# Minibinder mutants against a DprA winged helix domain

The target was a DprA winged helix domain-containing protein from Chloroflexota, possibly just one domain of the full protein.

Target sequence: MPRREWSRPFPEIKAQILRVLQTDTAHSSDTLVQATGLPFEDVISALRMLRHSGELDFEPEWAGEGVMSAAHNVRLREPNPSSQDH

Starting minibinder, 75 residues: SPPLSLKERILRFLRRIFPASDPSARNYYQIIDEKAGKVSDKRLIGLAREVLFDAFGGSDDFDEFLRELEEAVSQ

Co-folded model of the target and the binder:
Amino acid sequence: MPRREWSRPFPEIKAQILRVLQTDTAHSSDTLVQATGLPFEDVISALRMLRHSGELDFEPEWAGEGVMSAAHNVRLREPNPSSQDH
Amino acid sequence: SPPLSLKERILRFLRRIFPASDPSARNYYQIIDEKAGKVSDKRLIGLAREVLFDAFGGSDDFDEFLRELEEAVSQ
Repeated sequence: MPRREWSRPFPEIKAQILRVLQTDTAHSSDTLVQATGLPFEDVISALRMLRHSGELDFEPEWAGEGVMSAAHNVRLREPNPSSQDH
Repeated sequence: SPPLSLKERILRFLRRIFPASDPSARNYYQIIDEKAGKVSDKRLIGLAREVLFDAFGGSDDFDEFLRELEEAVSQ
């Protein structure tokens, strides 16, 4: 049975992604893989978790069956201390 | 006795289904622990579901683990 194997500790993955997103350059999952050198699977998994926790957003591209094949227009979300997701 | 917090219920559940020595499990623990108390309960539960999908999506055990998580968070 598949178990998700991370290449390195999540805080390192998160820090690399967020640092790249602080630039003015438009980003996708592909440009994030290129800029960070992280495995595609780590980038995809981290993007989904960080969107779910409210730290970033993107438009997903699905390959079907809940499999995300790419993320487009990846950007940081502004903090909103008076509201989180409702 | 005081009830367990949502964070404690989720982490207790994850520790039961992941070996403590698994480096991938440590990432999932950190994801939950980092956001507990910093996001709404709804977001934290959704994050726990995403962890299960990432770790066990496509496995025979996934539906059972999802049911167990739902029980843990509803207590």

The site took in the target's N-terminal loop, the helix beginning near F10, and a second helical stretch from S45 to S53. The binder faced it mainly with helices 2 and 3. All structures and binding outcomes here were computed, not measured in the lab. Every mutation was made in the binder, on the current lead, meaning the best design up to that point.

## 1. Positions 18, 31 and 49

With F to I at position 18, I to A at 31 and R to K at 49, predicted binding came out far weaker than for the starting design. No reliable complex emerged. Binder F18 had rested on target R3 and binder I31 on target F10 and M49, while binder R49 had no steady partner. Shrinking I31 may have hollowed out a hydrophobic contact, but this mutant did not isolate that effect.

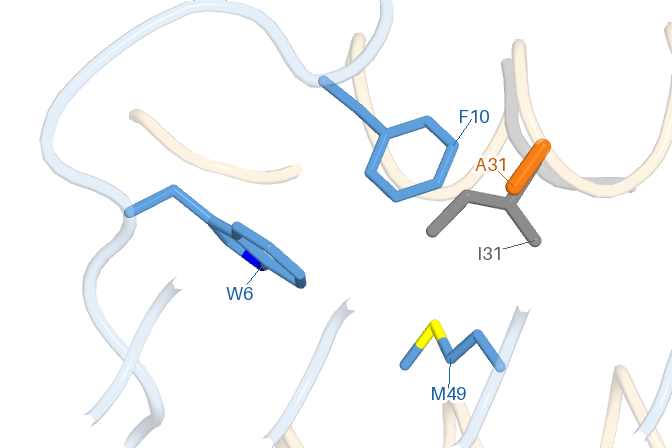
I to A at position 31 beside target W6, F10 and M49, with the old side chain gray, the new one orange and target residues blue. In every panel, a dashed line is a polar contact in that particular model; some don't hold up in repeat predictions, and the text doesn't count them.

## 2. Positions 24, 43, 46 and 53

In the mutant with S to Q at position 24, R to N at 43, G to A at 46 and F to Q at 53, the modelled interaction was greatly weakened. Its placement was uncertain. In the current lead, binder S24 hydrogen-bonded to the backbone of target R4 and W6, and binder R43 and G46 to target H52. Binder R43 also paired with target D85, and binder F53 lay against target R48 and G66. Any of these could have mattered.

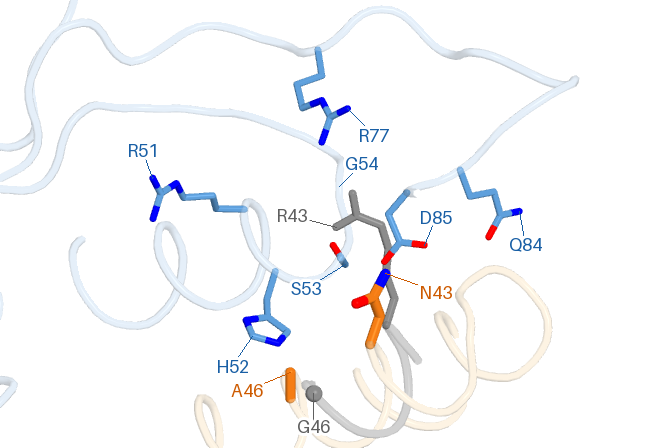
R to N at position 43 and G to A at 46, with target H52, S53, R77 and D85.

## 3. Positions 22, 47, 50 and 56

Next came D to G at position 22, L to N at 47, E to K at 50 and F to Y at 56. They badly hurt predicted binding, leaving no dependable pose. Binder L47 and E50 had both covered target M49, and the glutamate formed a salt bridge with target R48. A polar residue beside methionine and a lysine facing arginine were the likelier culprits, since positions 22 and 56 only grazed the target.

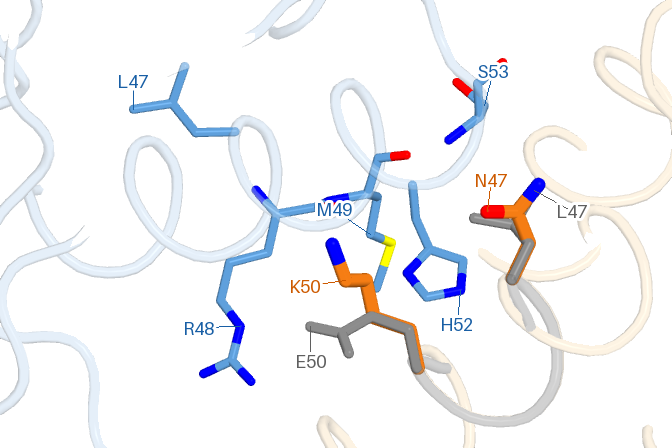
E to K at position 50 and L to N at 47, with target R48, M49 and H52.

## 4. Positions 43, 53 and 56

With R to K at position 43, F to Y at 53 and F to M at 56, predicted binding was about equal to the current lead's. Binder K43 settled on target S53, giving up the arginine's links to target H52 and D85. Binder Y53 only brushed target R48, and M56 found no steady partner. New packing and a backbone hydrogen bond between binder L47 and target H52 may have compensated. The starting design remained the lead.

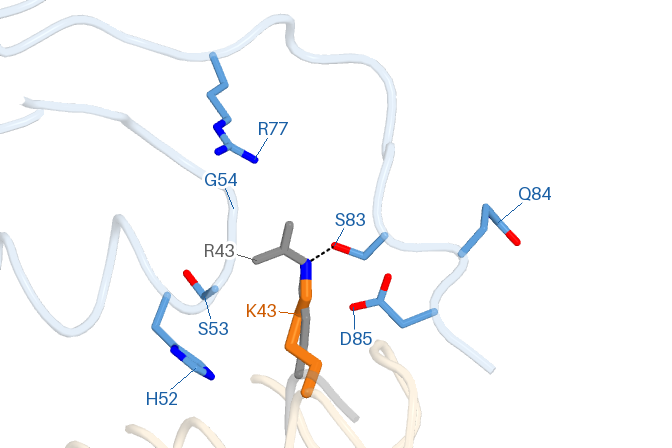
R to K at position 43, with target H52, S53, R77 and D85.

## 5. Positions 18, 24 and 34

In the mutant with F to I at position 18, S to G at 24 and E to D at 34, the computed interaction was strengthened. Binder G24 lacked the serine's hydrogen bonds, and D34 lost the salt bridge to target K14. However, binder I18 and D22 now packed on target P2, binder P23 met target E5, and binder E50 hydrogen-bonded to target H52. A better fit to the target's N-terminal loop may have outweighed the losses, though no single mutation could be credited. This became the current lead.

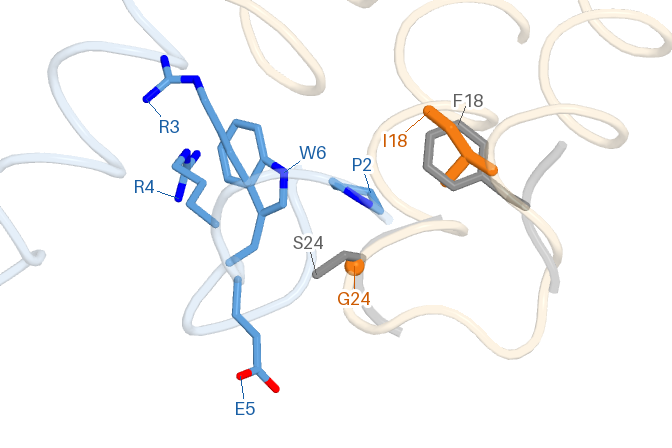
S to G at position 24 and F to I at 18, with target residues P2 through W6.

## 6. Position 47

L to A at position 47 sharply hurt predicted binding. The complex could no longer be placed with confidence. This helix 3 leucine had packed against target M49, and alanine was probably too short to cover the methionine's nonpolar side chain.

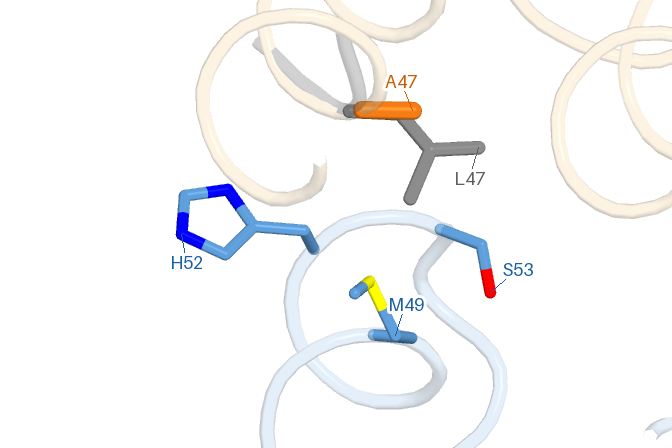
L to A at position 47, with target M49, H52 and S53.

## 7. Positions 31, 50, 54 and 56

With I to F at position 31, E to H at 50, D to W at 54 and F to M at 56, predicted binding came out far weaker than for the current lead. No convincing pose was found. Binder E50 and D54 had formed salt bridges with target R48 and R4, and D54 also hydrogen-bonded to target R3 and S45. Removing both charges while crowding target M49 with larger rings could explain the result.

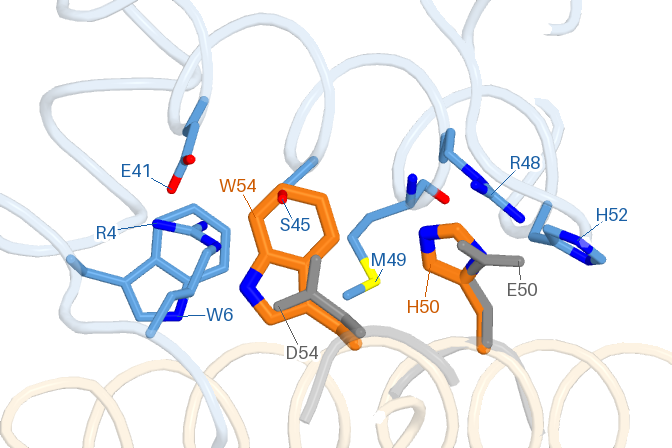
D to W at position 54 and E to H at 50, with target R4, S45, R48, M49 and H52.

## 8. Position 55

In the mutant with A to L at position 55, the modelled interaction was much weakened. The alanine, in helix 3, had sat against target P2 and shared a backbone hydrogen bond with target R3. Leucine merely grazed R3, and binder I18, D22 and F56 lost packing on the target's first two residues. The extra bulk probably pushed that loop away.

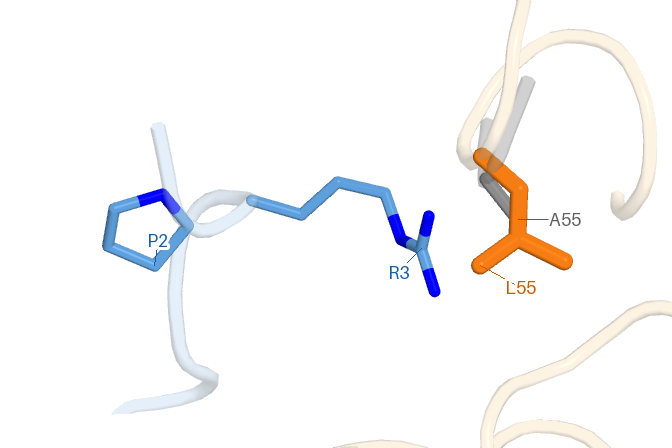
A to L at position 55, with target P2 and R3.

## 9. Positions 22, 43, 47 and 50

The next mutant combined D to N at position 22, R to K at 43, L to I at 47 and E to D at 50. Predicted binding suffered heavily. Although each swap was conservative, the pose became unreliable. Aspartate may have fallen short of target R48 and H52, and isoleucine may have fitted target M49 differently, but the effects could not be separated.

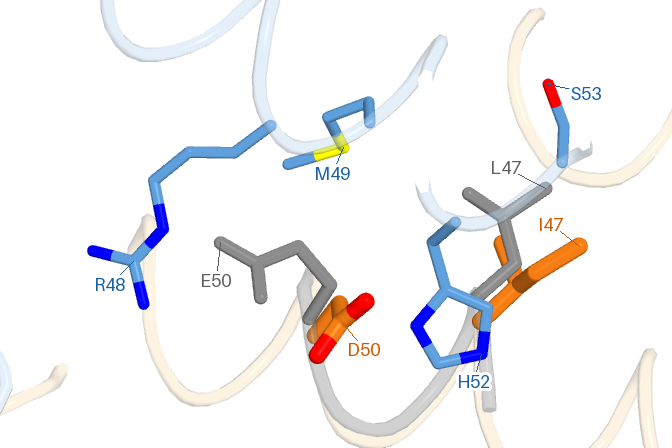
E to D at position 50 and L to I at 47, with target R48, M49 and H52.

## 10. Positions 46, 47 and 57

With G to S at position 46, L to Y at 47 and G to W at 57, predicted binding fell far below the current lead's. No trustworthy complex formed. The binder's glycines had only brushed target H52 and R3. Tyrosine may have been too large for the leucine's place on target M49, or tryptophan too bulky for the loop after helix 3.

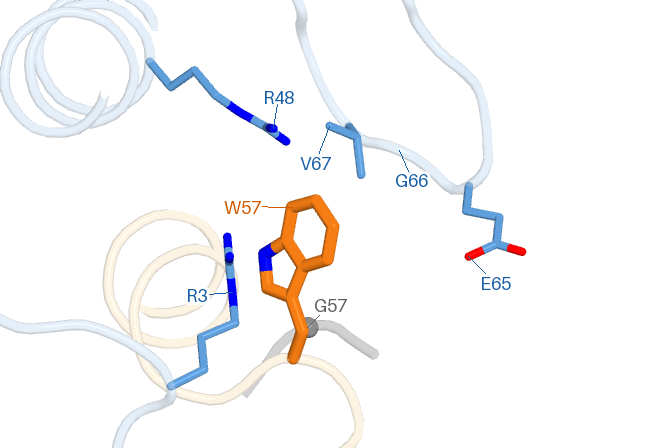
G to W at position 57, with target R3, R48, E65, G66 and V67.

## 11. Position 39

In the mutant with V to L at position 39, the computed interaction was preserved. The longer loop residue packed on target S53, which valine had scarcely reached, while binder E50 lost its hydrogen bond to target H52. The two effects may have cancelled, and the mutation was not kept.

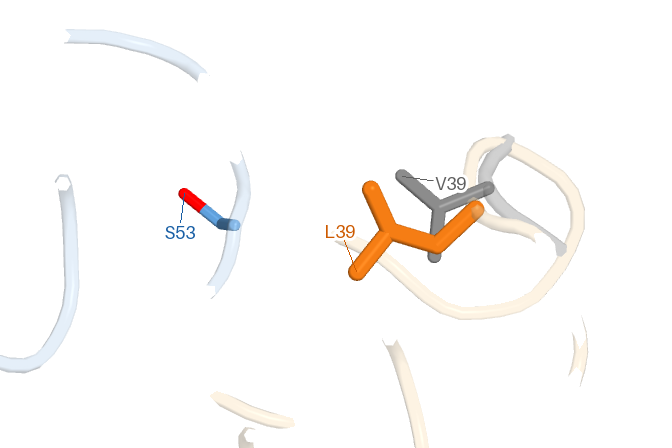
V to L at position 39, with target S53.

## 12. Position 51

V to I at position 51 hurt predicted binding. Both side chains packed on target M49 from helix 3, so the contacts did not explain the drop. There may have been little room for an added methyl group.

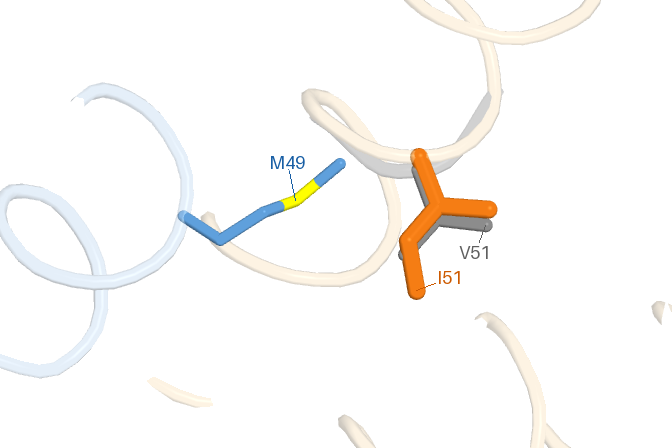
V to I at position 51, with target M49.

## 13. Positions 22, 27 and 50

With D to N at position 22, N to T at 27 and E to I at 50, predicted binding came out far weaker than for the current lead. The pose was again uncertain. Binder N27, in helix 2, had hydrogen-bonded to the backbone of target R8 and F10, a job that threonine might not manage. Isoleucine could not reproduce the glutamate's polar bonds to target R48 and H52.

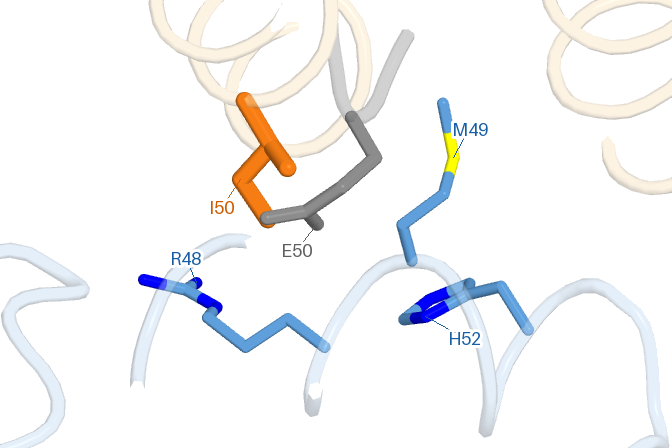
E to I at position 50, with target R48, M49 and H52.

## 14. Position 35

In the mutant with K to A at position 35, the modelled interaction was strengthened. The helix 2 lysine had formed a salt bridge with target E55 but also sat near the like charge of target K14. Alanine only grazed target S53. Binder D34 now paired with target K14, despite lying near target E55, and binder I31 gained packing on target W6. Relieving the repulsion was apparently worth more than the old salt bridge. This became the current lead.

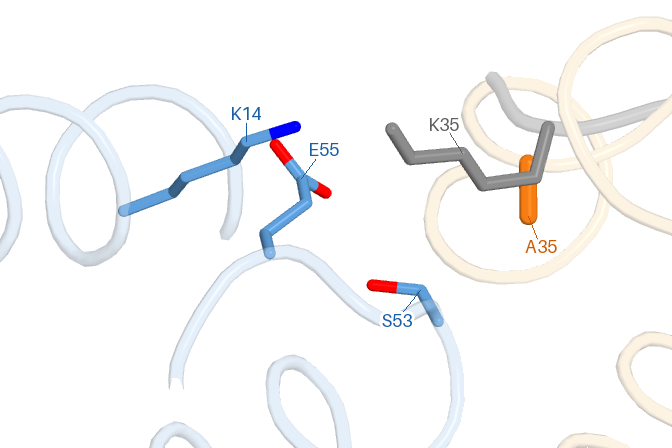
K to A at position 35, with target K14, S53 and E55.

## 15. Position 31

I to A at position 31, this time alone, hurt predicted binding. Isoleucine had spanned target W6, F10 and M49, whereas alanine reached only F10. Binder Y28 picked up target M49, but binder I18, D22 and Y28 lost target P2. The hydrophobic patch seemed to need the larger side chain.

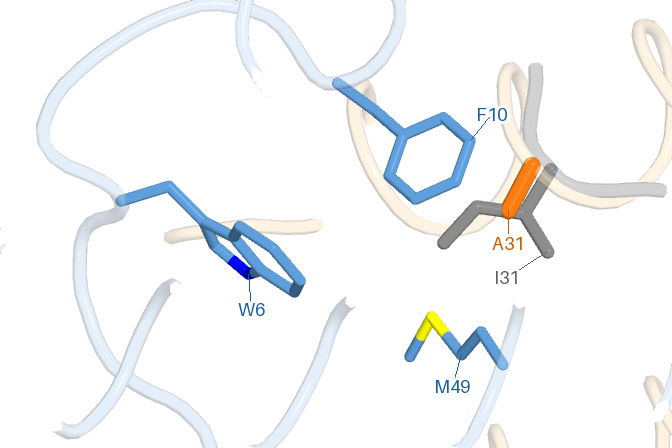
I to A at position 31, with target W6, F10 and M49.

## 16. Positions 39, 47, 50 and 53

With V to M at position 39, L to I at 47, E to L at 50 and F to Y at 53, predicted binding was far weaker than for the current lead. Most packing survived, and binder Y53 traded contact with target R48 for a hydrogen bond to the backbone of target G66. Binder L50 touched the same target residues as glutamate but lacked the salt bridge to R48 and hydrogen bond to H52. That suggested packing alone was insufficient there, although the other mutations may have contributed.

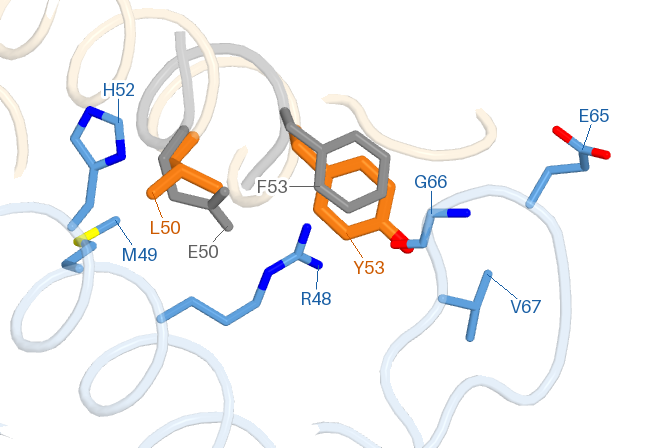
F to Y at position 53 and E to L at 50, with target R48, M49, H52 and G66.

## 17. Positions 34, 43, 54 and 55

In the mutant with D to N at position 34, R to K at 43, D to N at 54 and A to S at 55, the computed interaction was greatly weakened. No reliable pose remained. The binder's aspartates had paired with target K14 and R4, so neutralizing them was a plausible cause. Serine may also have suited target P2 less well than alanine.

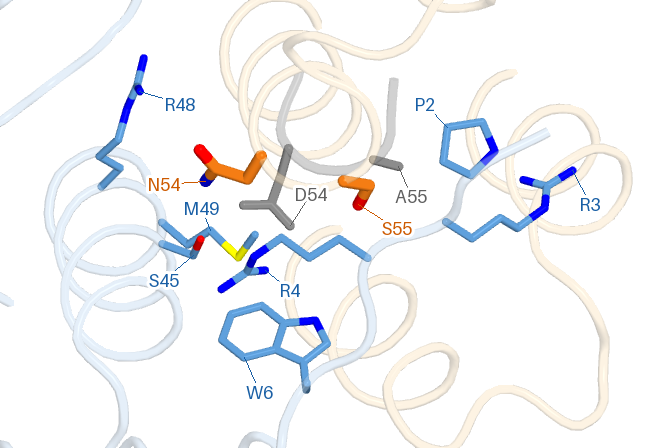
D to N at position 54 and A to S at 55, with target P2, R3, R4 and S45.

## 18. Positions 3, 22, 30 and 46

Then came P to G at position 3, D to A at 22, Q to A at 30 and G to A at 46. Together they helped predicted binding. Binder A22 kept the packing on target M1 and P2, A30 and A46 only brushed target P11 and H52, and G3 had no steady contact. Binder G24 gained a backbone hydrogen bond to target E5. Alanine may also have steadied helix 3 better than glycine, but no mutation was isolated. This became the current lead.

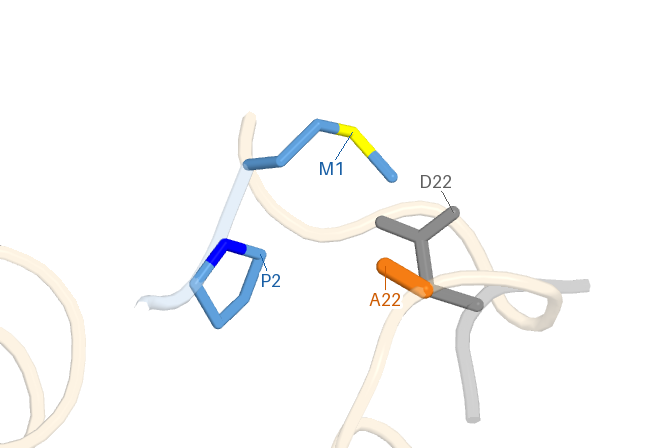
D to A at position 22, with target M1 and P2.

## The final design

The best design overall carried the mutations from mutants 5, 14 and 18. Its interface was confidently modelled, and its predicted binding was far stronger than the starting design's.

Final sequence: SPGLSLKERILRFLRRIIPASAPGARNYYAIIDDAAGKVSDKRLIALAREVLFDAFGGSDDFDEFLRELEEAVSQ

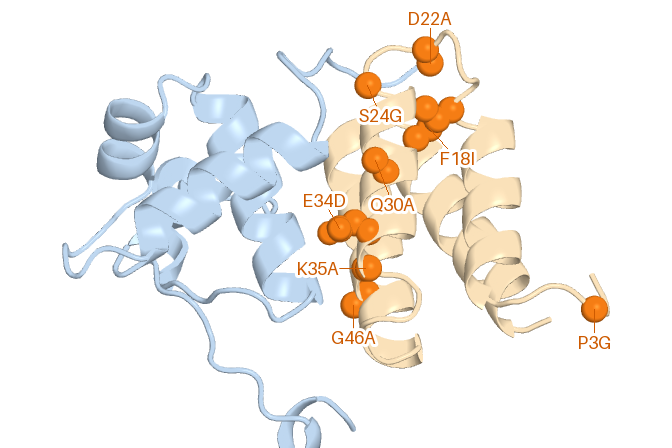
The whole final complex, with the target pale blue, the binder pale orange and side chains that differ from the start as orange spheres.

## What the target wanted

The predictions favored closely fitted aliphatic side chains around target M49: binder L47, V51 and I31, with the last also covering target W6 and F10. Shrinking position 31 or 47, or enlarging 51, each lowered predicted binding.

They also favored acidic residues at binder positions 50 and 54, particularly a glutamate at 50 reaching target R48 and H52. Every mutant that replaced either fared much worse, though always alongside other mutations. Binder N27 and Y28 supplied hydrogen bonds to the target's W6 to F10 stretch, but neither was tested alone.

Along the target's N-terminal loop, the best models had small residues at binder positions 22, 24 and 55, with I18 against target P2. Near target K14, they favored alanine at binder position 35 beside an aspartate at 34. The clearest things to avoid were bulk at position 55, lysine at 35 and loss of hydrophobic cover over target M49.